# Reading a nanobody interface with an XRE family regulator

The target is an XRE family transcriptional regulator from Pseudomonadota.

Target sequence: MANKLTIPAELPDENDLRAVLAYNMRLFRVNKGWSQEELARQCGLDRTYVSAIERKRWNIALSNIEKMANALGIPAYELLLPPQARLAMMSQNI

Starting nanobody, numbered sequentially rather than by an antibody scheme: EVQLVESGGGLVQAGGSLRLSCAASGFTVVISITGWYRQAPGKQRVVVASIDFVGTTKYSNSVKGRFTISRDNAKNTVYLQMNSLKPEDTAVYYCAKRTFTITTAGYSSETYWGQGTQVTVSS

The two are predicted to dock like this:
């Protein structure tokens, strides 16, 4: 239960797009309260495929990035935006 | 319904310590920043410390080295450990949580405040 709803403990290497994508997929699905299975269901992908992306094992087609972003209700570029850049923007407004 | 409940304030002698707690409930959003603010009599409310959703902390210069913000995710609680307290730390301390929503329309945020807890440091 807790593992499904937790974000990664470590920030990704921002120059490693697979790591950035894996981090953001988990961040945004957890933010919606979604398991890997729920994200897969919402975007029409196999749960095993979603799991493999989060474990940084796949190169992913841009169309699948678009499917996930659409399901999450976010711009597709957010999945590729390093979380370090997002955090810097957020901290300006506290 | 979302709620922030502060506790741990009180009266303490200079040089003493207090630990403030901010218990959050009803929040489903994890993309957030939680902060402690304080307002001394006749002054504006100012930031004291903050902690973001990945655990990065920031402190105002007036409290660095004396105050520590921390988080217990299992309890949905953020703490402010206040050591080496001075009379100028006397204030109402507020917990605030800023949540972020990211959509195709852009970023939006909402800030939620606790009711405040009084900290009084006597000389």
């Amino acid at each position: 239960m807790a593992n499904k709803l937790t974000i990664p403990a470590e920030l990704p290497d921002e120059n490693d797009l697979r790591a950035v994508l894996a981090y953001n997929m988990r961040l945004f699905r957890v933010n919606k309260g979604w398991s890997q299975e729920e994200l897969a269901r919402q975007c029409g992908l196999d749960r095993t495929y979603v799991s493999a992306i989060e474990r940084k094992r796949w190169n992913i087609a841009l169309s699948n990035i678009e499917k996930m972003a659409n399901a999450l209700g976010i711009p597709a570029y957010e999945l590729l935006l390093p979380p370090q850049a997002r955090l810097a923007m957020m901290s300006q407004n506290i | 319904e979302v709620q922030l409940v502060e506790s741990g304030g009180g009266l303490v002698q200079a040089g003493g310590s207090l630990r403030l707690s901010c218990a959050a409930s009803g929040f489903t959003v994890v993309i957030s920043i939680t902060g402690w603010y304080r307002q001394a009599p006749g002054k504006q409310r100012v930031v004291v410390a903050s902690i973001d959703f990945v655990g990065t902390t920031k402190y105002s210069n007036s409290v660095k080295g004396r105050f520590t913000i921390s988080r217990d995710n299992a309890k949905n609680t953020v703490y402010l450990q206040m050591n080496s307290l001075k009379p100028e730390d006397t204030a109402v301390y507020y917990c605030a949580k800023r949540t972020f929503t990211i959509t195709t329309a852009g970023y939006s945020s909402e800030t939620y405040w606790g009711q405040g807890t009084q900290v009084t440091v006597s000389s």

All structures and binding effects described here are predicted by computation, not measured in a laboratory.

## CDR3 and the surface around target Glu78

Problem 1. Is the I102H variant a weaker or stronger partner for the target?

Solution. Weaker, the prediction says, so the edit is dropped. Binder Ile102 rests against target Phe28, Ile74 and Glu78, whereas the histidine variant cannot be placed reliably. A polar ring probably suits this largely hydrophobic patch less well.

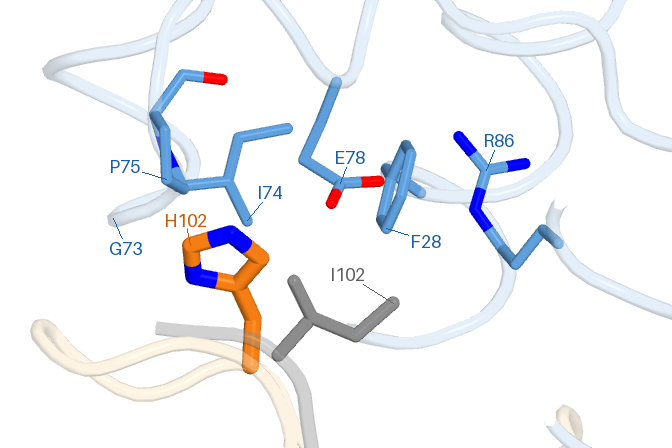
I102H laid onto the earlier design's pose, with the old side chain gray, the new one orange, and target residues including Phe28, Ile74 and Glu78 blue. In every panel, a dashed line is a polar contact in that particular model; the discussion ignores those that don't recur across predictions.

Problem 2. Would Y107R be considered an affinity-maturing change?

Solution. No, predicted affinity stays about flat, and the starting design stands. Binder Tyr107 hydrogen-bonds to target Glu78 and lies against Glu78, Arg86 and Met89. Arginine forms a salt bridge with Glu78, but gives up that packing and approaches the like-charged Arg86. Binder Ile33 and Tyr37 also lose touch with target Ser91 and Ile94, respectively. Gains and losses may cancel.

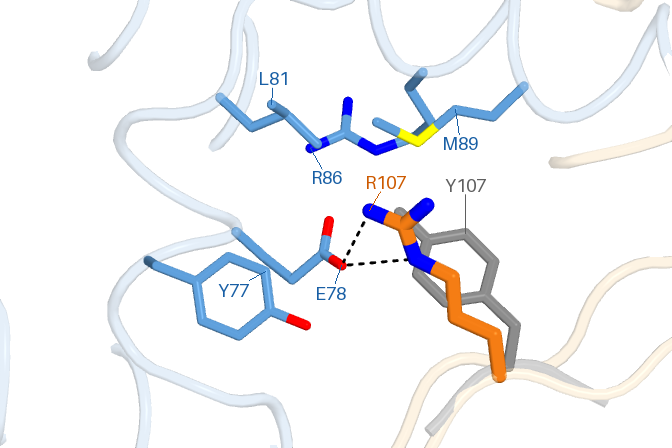
Y107R beside target Glu78, Arg86 and Met89.

## CDR1 and CDR2 along the target's helices

Problem 3. How would you characterise the effect of I31Q on binding?

Solution. Very unfavourable: predicted binding suffers greatly, and isoleucine stays. In CDR1, binder Ile31 nestles among target Leu27, Phe28, Asn31 and Met90, with a backbone hydrogen bond to Asn31. The glutamine variant has no dependable modelled position. Burying an amide among mostly nonpolar neighbours is the likely cost.

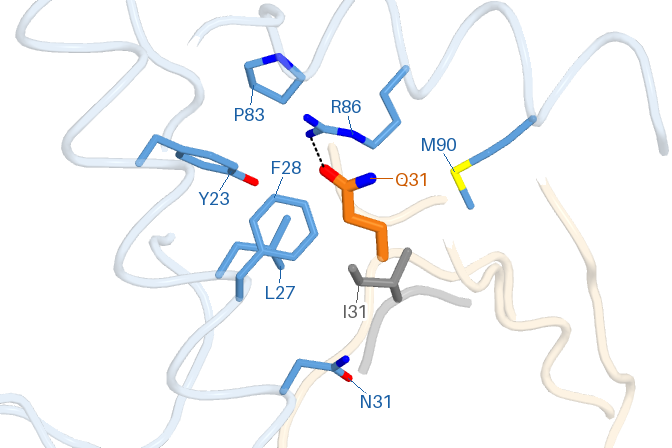
I31Q among target Leu27, Phe28, Asn31 and Met90.

Problem 4. Do V29S and F53H together make a weaker or stronger partner?

Solution. Stronger, as modelled, and this variant becomes the best design so far. Binder Val29 only grazes target Asn31, while serine hydrogen-bonds to it. In CDR2, Phe53 contacts target Ile7, Leu27 and Leu87, while histidine leans on Met90 instead. Binder Ile33, Tyr37 and Asp52 lose their respective contacts with target Ser91, Ile94 and Leu87. This round alone cannot assign credit to either edit.

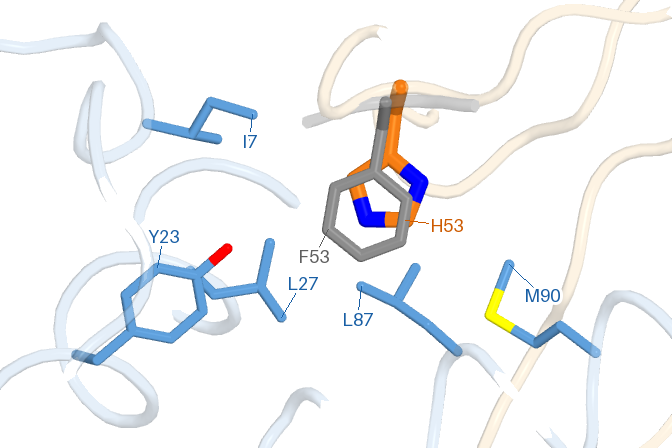
F53H with target Ile7, Leu27, Leu87 and Met90.

Problem 5. Would the reversal H53F count as affinity-maturing?

Solution. No, computed affinity stays about level, so His53 remains. Phenylalanine trades target Met90 for Ile7, Leu27 and Leu87 again, and binder Asp52 regains target Leu87. Since either ring serves alongside Ser29, the previous round's gain probably comes from V29S.

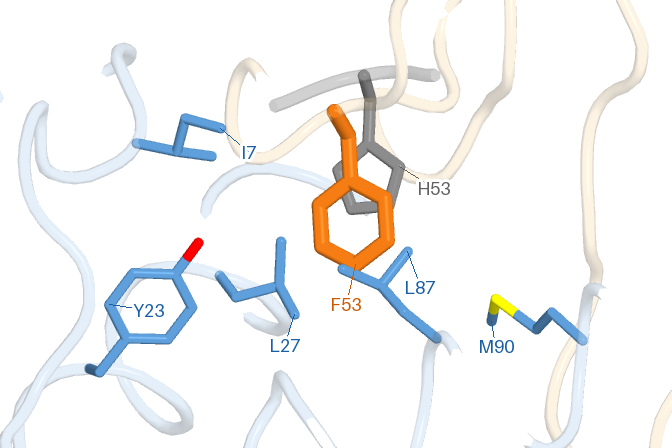
H53F with target Ile7, Leu27, Leu87 and Met90.

## CDR3 near target Glu78 and the Gly73 loop

Problem 6. With Ser29 and His53 in the binder, what is the effect of Y107R?

Solution. Favourable: predicted binding improves, and Arg107 is carried forward. A salt bridge again replaces tyrosine's hydrogen bond to target Glu78, with Arg86 still close. This time arginine keeps the packing against target Met89, and binder Tyr37 regains target Ile94. These differences from round 2 may explain the result, and they suggest that an edit's value depends on its background.

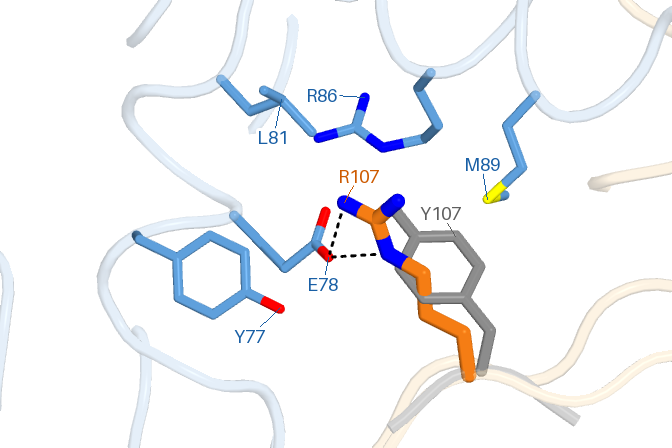
Y107R beside target Glu78, Arg86 and Met89.

Problem 7. Is the T104R variant a weaker or stronger partner?

Solution. Apparently neither, by prediction, so Thr104 stays. Both residues touch target Ile74 and share a backbone-to-backbone hydrogen bond with Gly73. Arginine adds a hydrogen bond to target Asn70 and packing against Gly73, while binder Ile102 picks up target Ile74. The cost of ordering a long, flexible side chain may offset these additions.

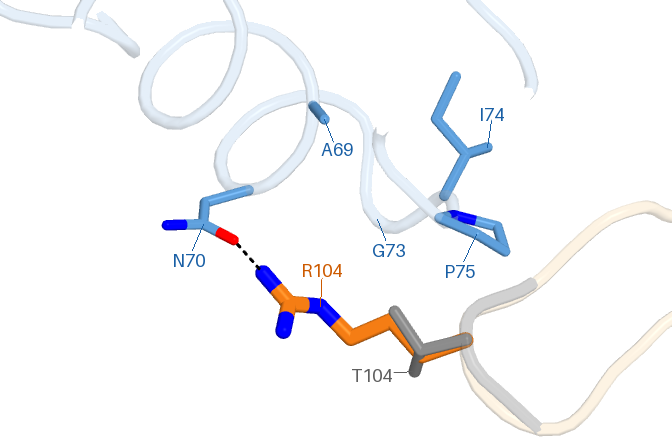
T104R near target Asn70, Gly73 and Ile74.

## Around target Met90

Problem 8. Would S32Y be considered an affinity-maturing change?

Solution. Yes, it matures predicted affinity, and Tyr32 joins the best design so far. Serine and tyrosine at this CDR1 position both merely brush target Met90, so the contacts do not explain the gain. The ring might help support the binder's own loops.

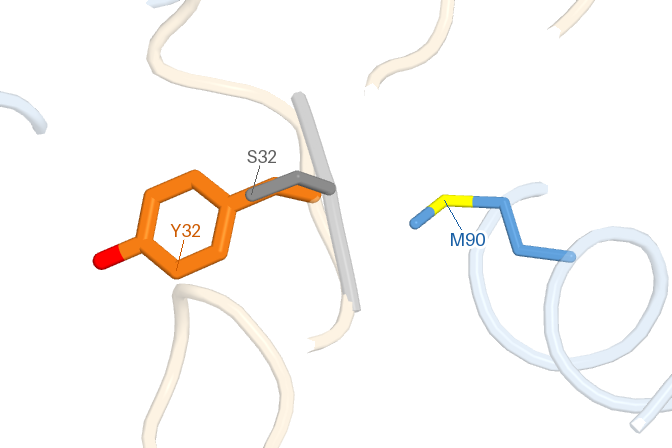
S32Y beside target Met90.

Problem 9. How would you characterise the effect of F100L?

Solution. Unfavourable: modelled binding suffers, and Phe100 is kept. This CDR3 ring lies against target Met90, while leucine reaches both Met90 and Arg86. Binder His53 shifts from target Met90 to Leu87, and binder Ile31 loses its packing against target Asn31. Binder Val54 gains target Leu11, and binder Arg98 hydrogen-bonds to the Met90 backbone. The new contacts apparently cannot replace a flat aromatic face against methionine.

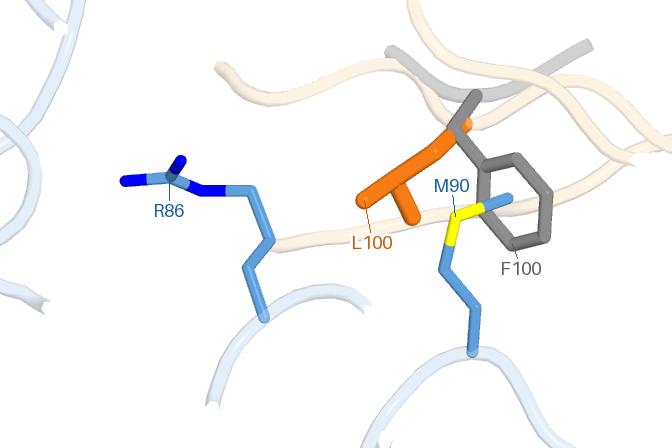
F100L with target Arg86 and Met90.

Problem 10. Does Y32R make a weaker or stronger partner?

Solution. Far weaker, the prediction says, so tyrosine stays. Binder Tyr32 has only glancing contact with target Met90, and the arginine variant yields no trustworthy pose to compare. A charge next to binder Ile31 may disturb the loop's fit.

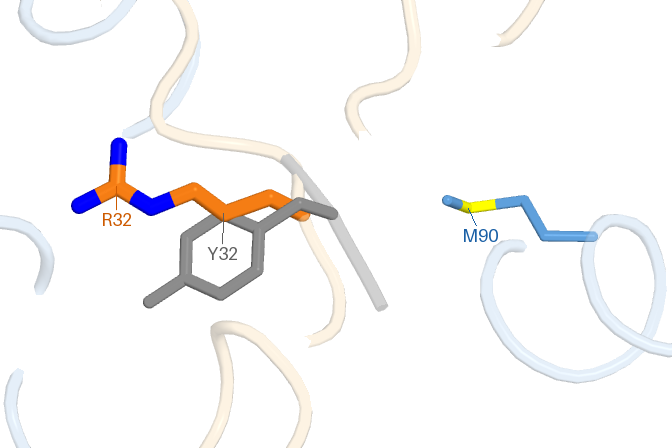
Y32R beside target Met90.

Problem 11. Would D52F count as affinity-maturing?

Solution. Yes, computed affinity rises, and Phe52 is carried forward. In CDR2, Asp52 scarcely reaches target Leu87, whereas phenylalanine settles against Leu87, Met90 and Ser91. The benefit could come from covering this largely nonpolar helical surface or from removing a charge beside it.

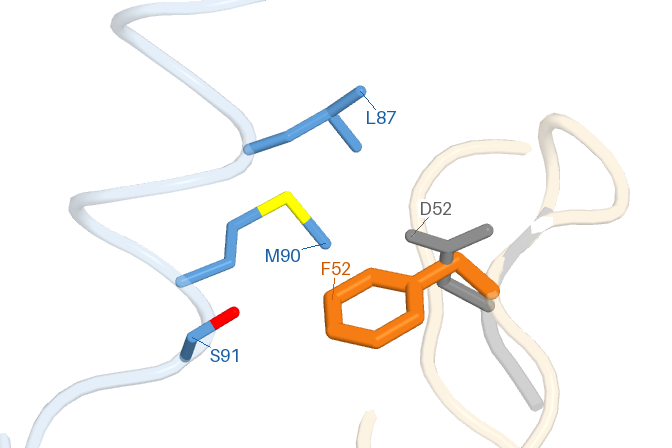
D52F with target Leu87, Met90 and Ser91.

## CDR1 around target Asn31

Problem 12. What is the effect of V30T on binding?

Solution. Very unfavourable: predicted binding falls sharply, and valine stays. Binder Val30 contacts target Ile7, Asn31 and the target's own Val30, and its backbone hydrogen-bonds to Asn31. Threonine loses target Val30 but keeps the rest and adds a hydrogen bond to Asn31, while binder Val54 gains target Leu11. Valine and threonine are similar in shape, so placing a hydroxyl in a hydrophobic spot is the likely penalty.

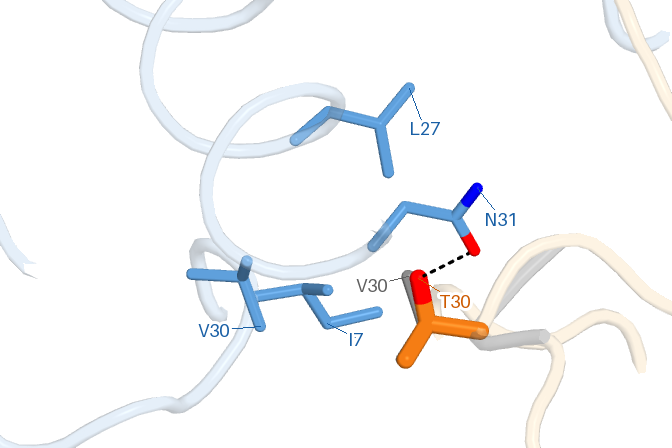
V30T among target Ile7, Leu27, Val30 and Asn31.

Problem 13. Is the I31L variant a weaker or stronger partner?

Solution. Neither, as modelled, so Ile31 remains. Leucine keeps target Leu27 but exchanges Phe28, Asn31 and Met90 for Arg86. Binder Val30 gains target Leu27, and binder His53 loses target Ile7. Set beside I31Q, this suggests that hydrophobicity matters more here than exact branching.

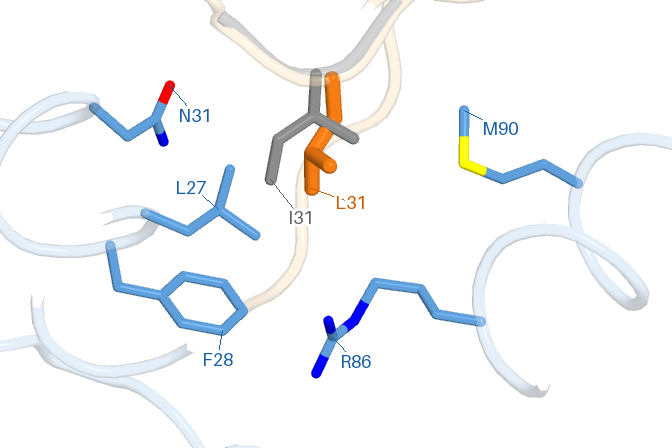
I31L among target Leu27, Phe28, Asn31, Arg86 and Met90.

Problem 14. Would Y32D be considered affinity-maturing?

Solution. No, it erodes predicted affinity, and Tyr32 is kept. Aspartate, like tyrosine, hardly meets target Met90, and binder Ser29 even recovers a hydrogen bond to target Asn31, so the contacts leave the loss unexplained. Together with Y32R, the result suggests that charge of either sign is unwelcome here.

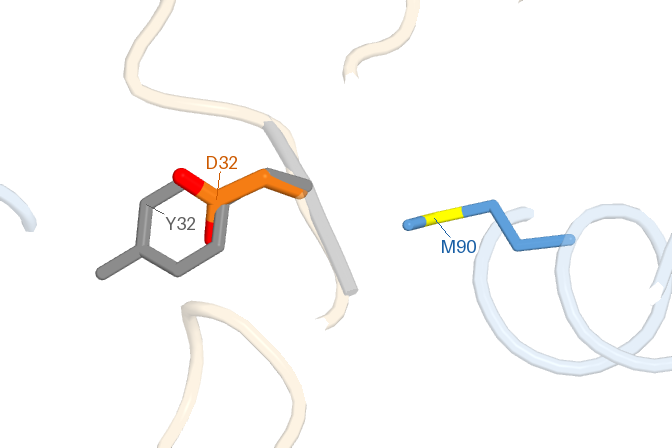
Y32D beside target Met90.

Problem 15. How would you characterise the effect of V30L?

Solution. Unfavourable: computed binding suffers, and the edit is dropped. Leucine preserves valine's contacts with target Ile7, Val30 and Asn31, including the backbone hydrogen bond, so no lost contact accounts for the result. Given V30T, the site seems to need a side chain that is both compact and nonpolar.

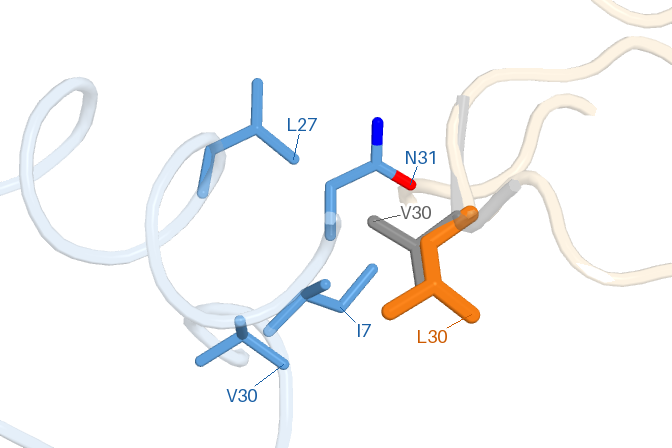
V30L among target Ile7, Leu27, Val30 and Asn31.

## CDR2 beside target Leu87

Problem 16. Is the F52N variant a weaker or stronger partner?

Solution. Apparently neither, by prediction, so Phe52 stays. The ring covers target Leu87, Met90 and Ser91, while asparagine only skims Leu87. Binder Val30 also loses target Val30, and binder Ile31 loses packing against target Phe28 and Asn31. Because a neutral amide does about as well as the ring, the gain from D52F probably owes more to removing the negative charge than to packing.

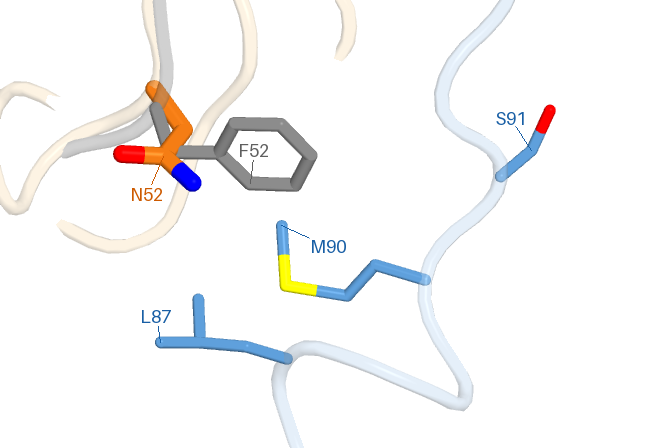
F52N with target Leu87, Met90 and Ser91.

## The whole interface

The best design overall carries V29S, S32Y, D52F, F53H and Y107R. It is predicted to bind far better than the start, with a confidently modelled interface.

Final sequence: EVQLVESGGGLVQAGGSLRLSCAASGFTSVIYITGWYRQAPGKQRVVVASIFHVGTTKYSNSVKGRFTISRDNAKNTVYLQMNSLKPEDTAVYYCAKRTFTITTAGRSSETYWGQGTQVTVSS

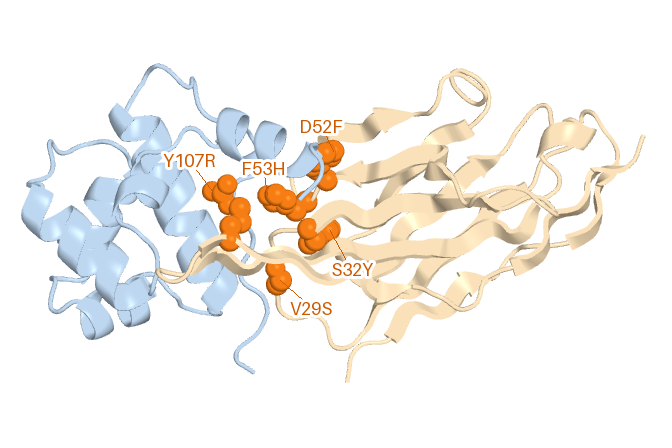
The final complex, with the target pale blue, the binder pale orange and side chains that differ from the start as orange spheres.

The predictions favor a hydrophobic CDR1 anchor against the target helix bearing Leu27, Phe28 and Asn31: valine at binder position 30, and isoleucine or leucine at 31. Beside it, they favor tyrosine at 32 and probably serine at 29. In CDR2, position 52 does better uncharged, and 53 accepts histidine or phenylalanine.

In CDR3, they favor Phe100 against target Met90 and Ile102 against target Phe28 and Glu78. Binder Arg107, paired with target Glu78, helps once Ser29 and His53 are present. Position 104 bonds to the target through its backbone and accepts threonine or arginine.

The predictions argue most strongly against polar side chains at binder positions 30 and 31 and arginine at 32. They also discourage leucine at 30 or 100, aspartate at 32 or 52, and histidine at 102.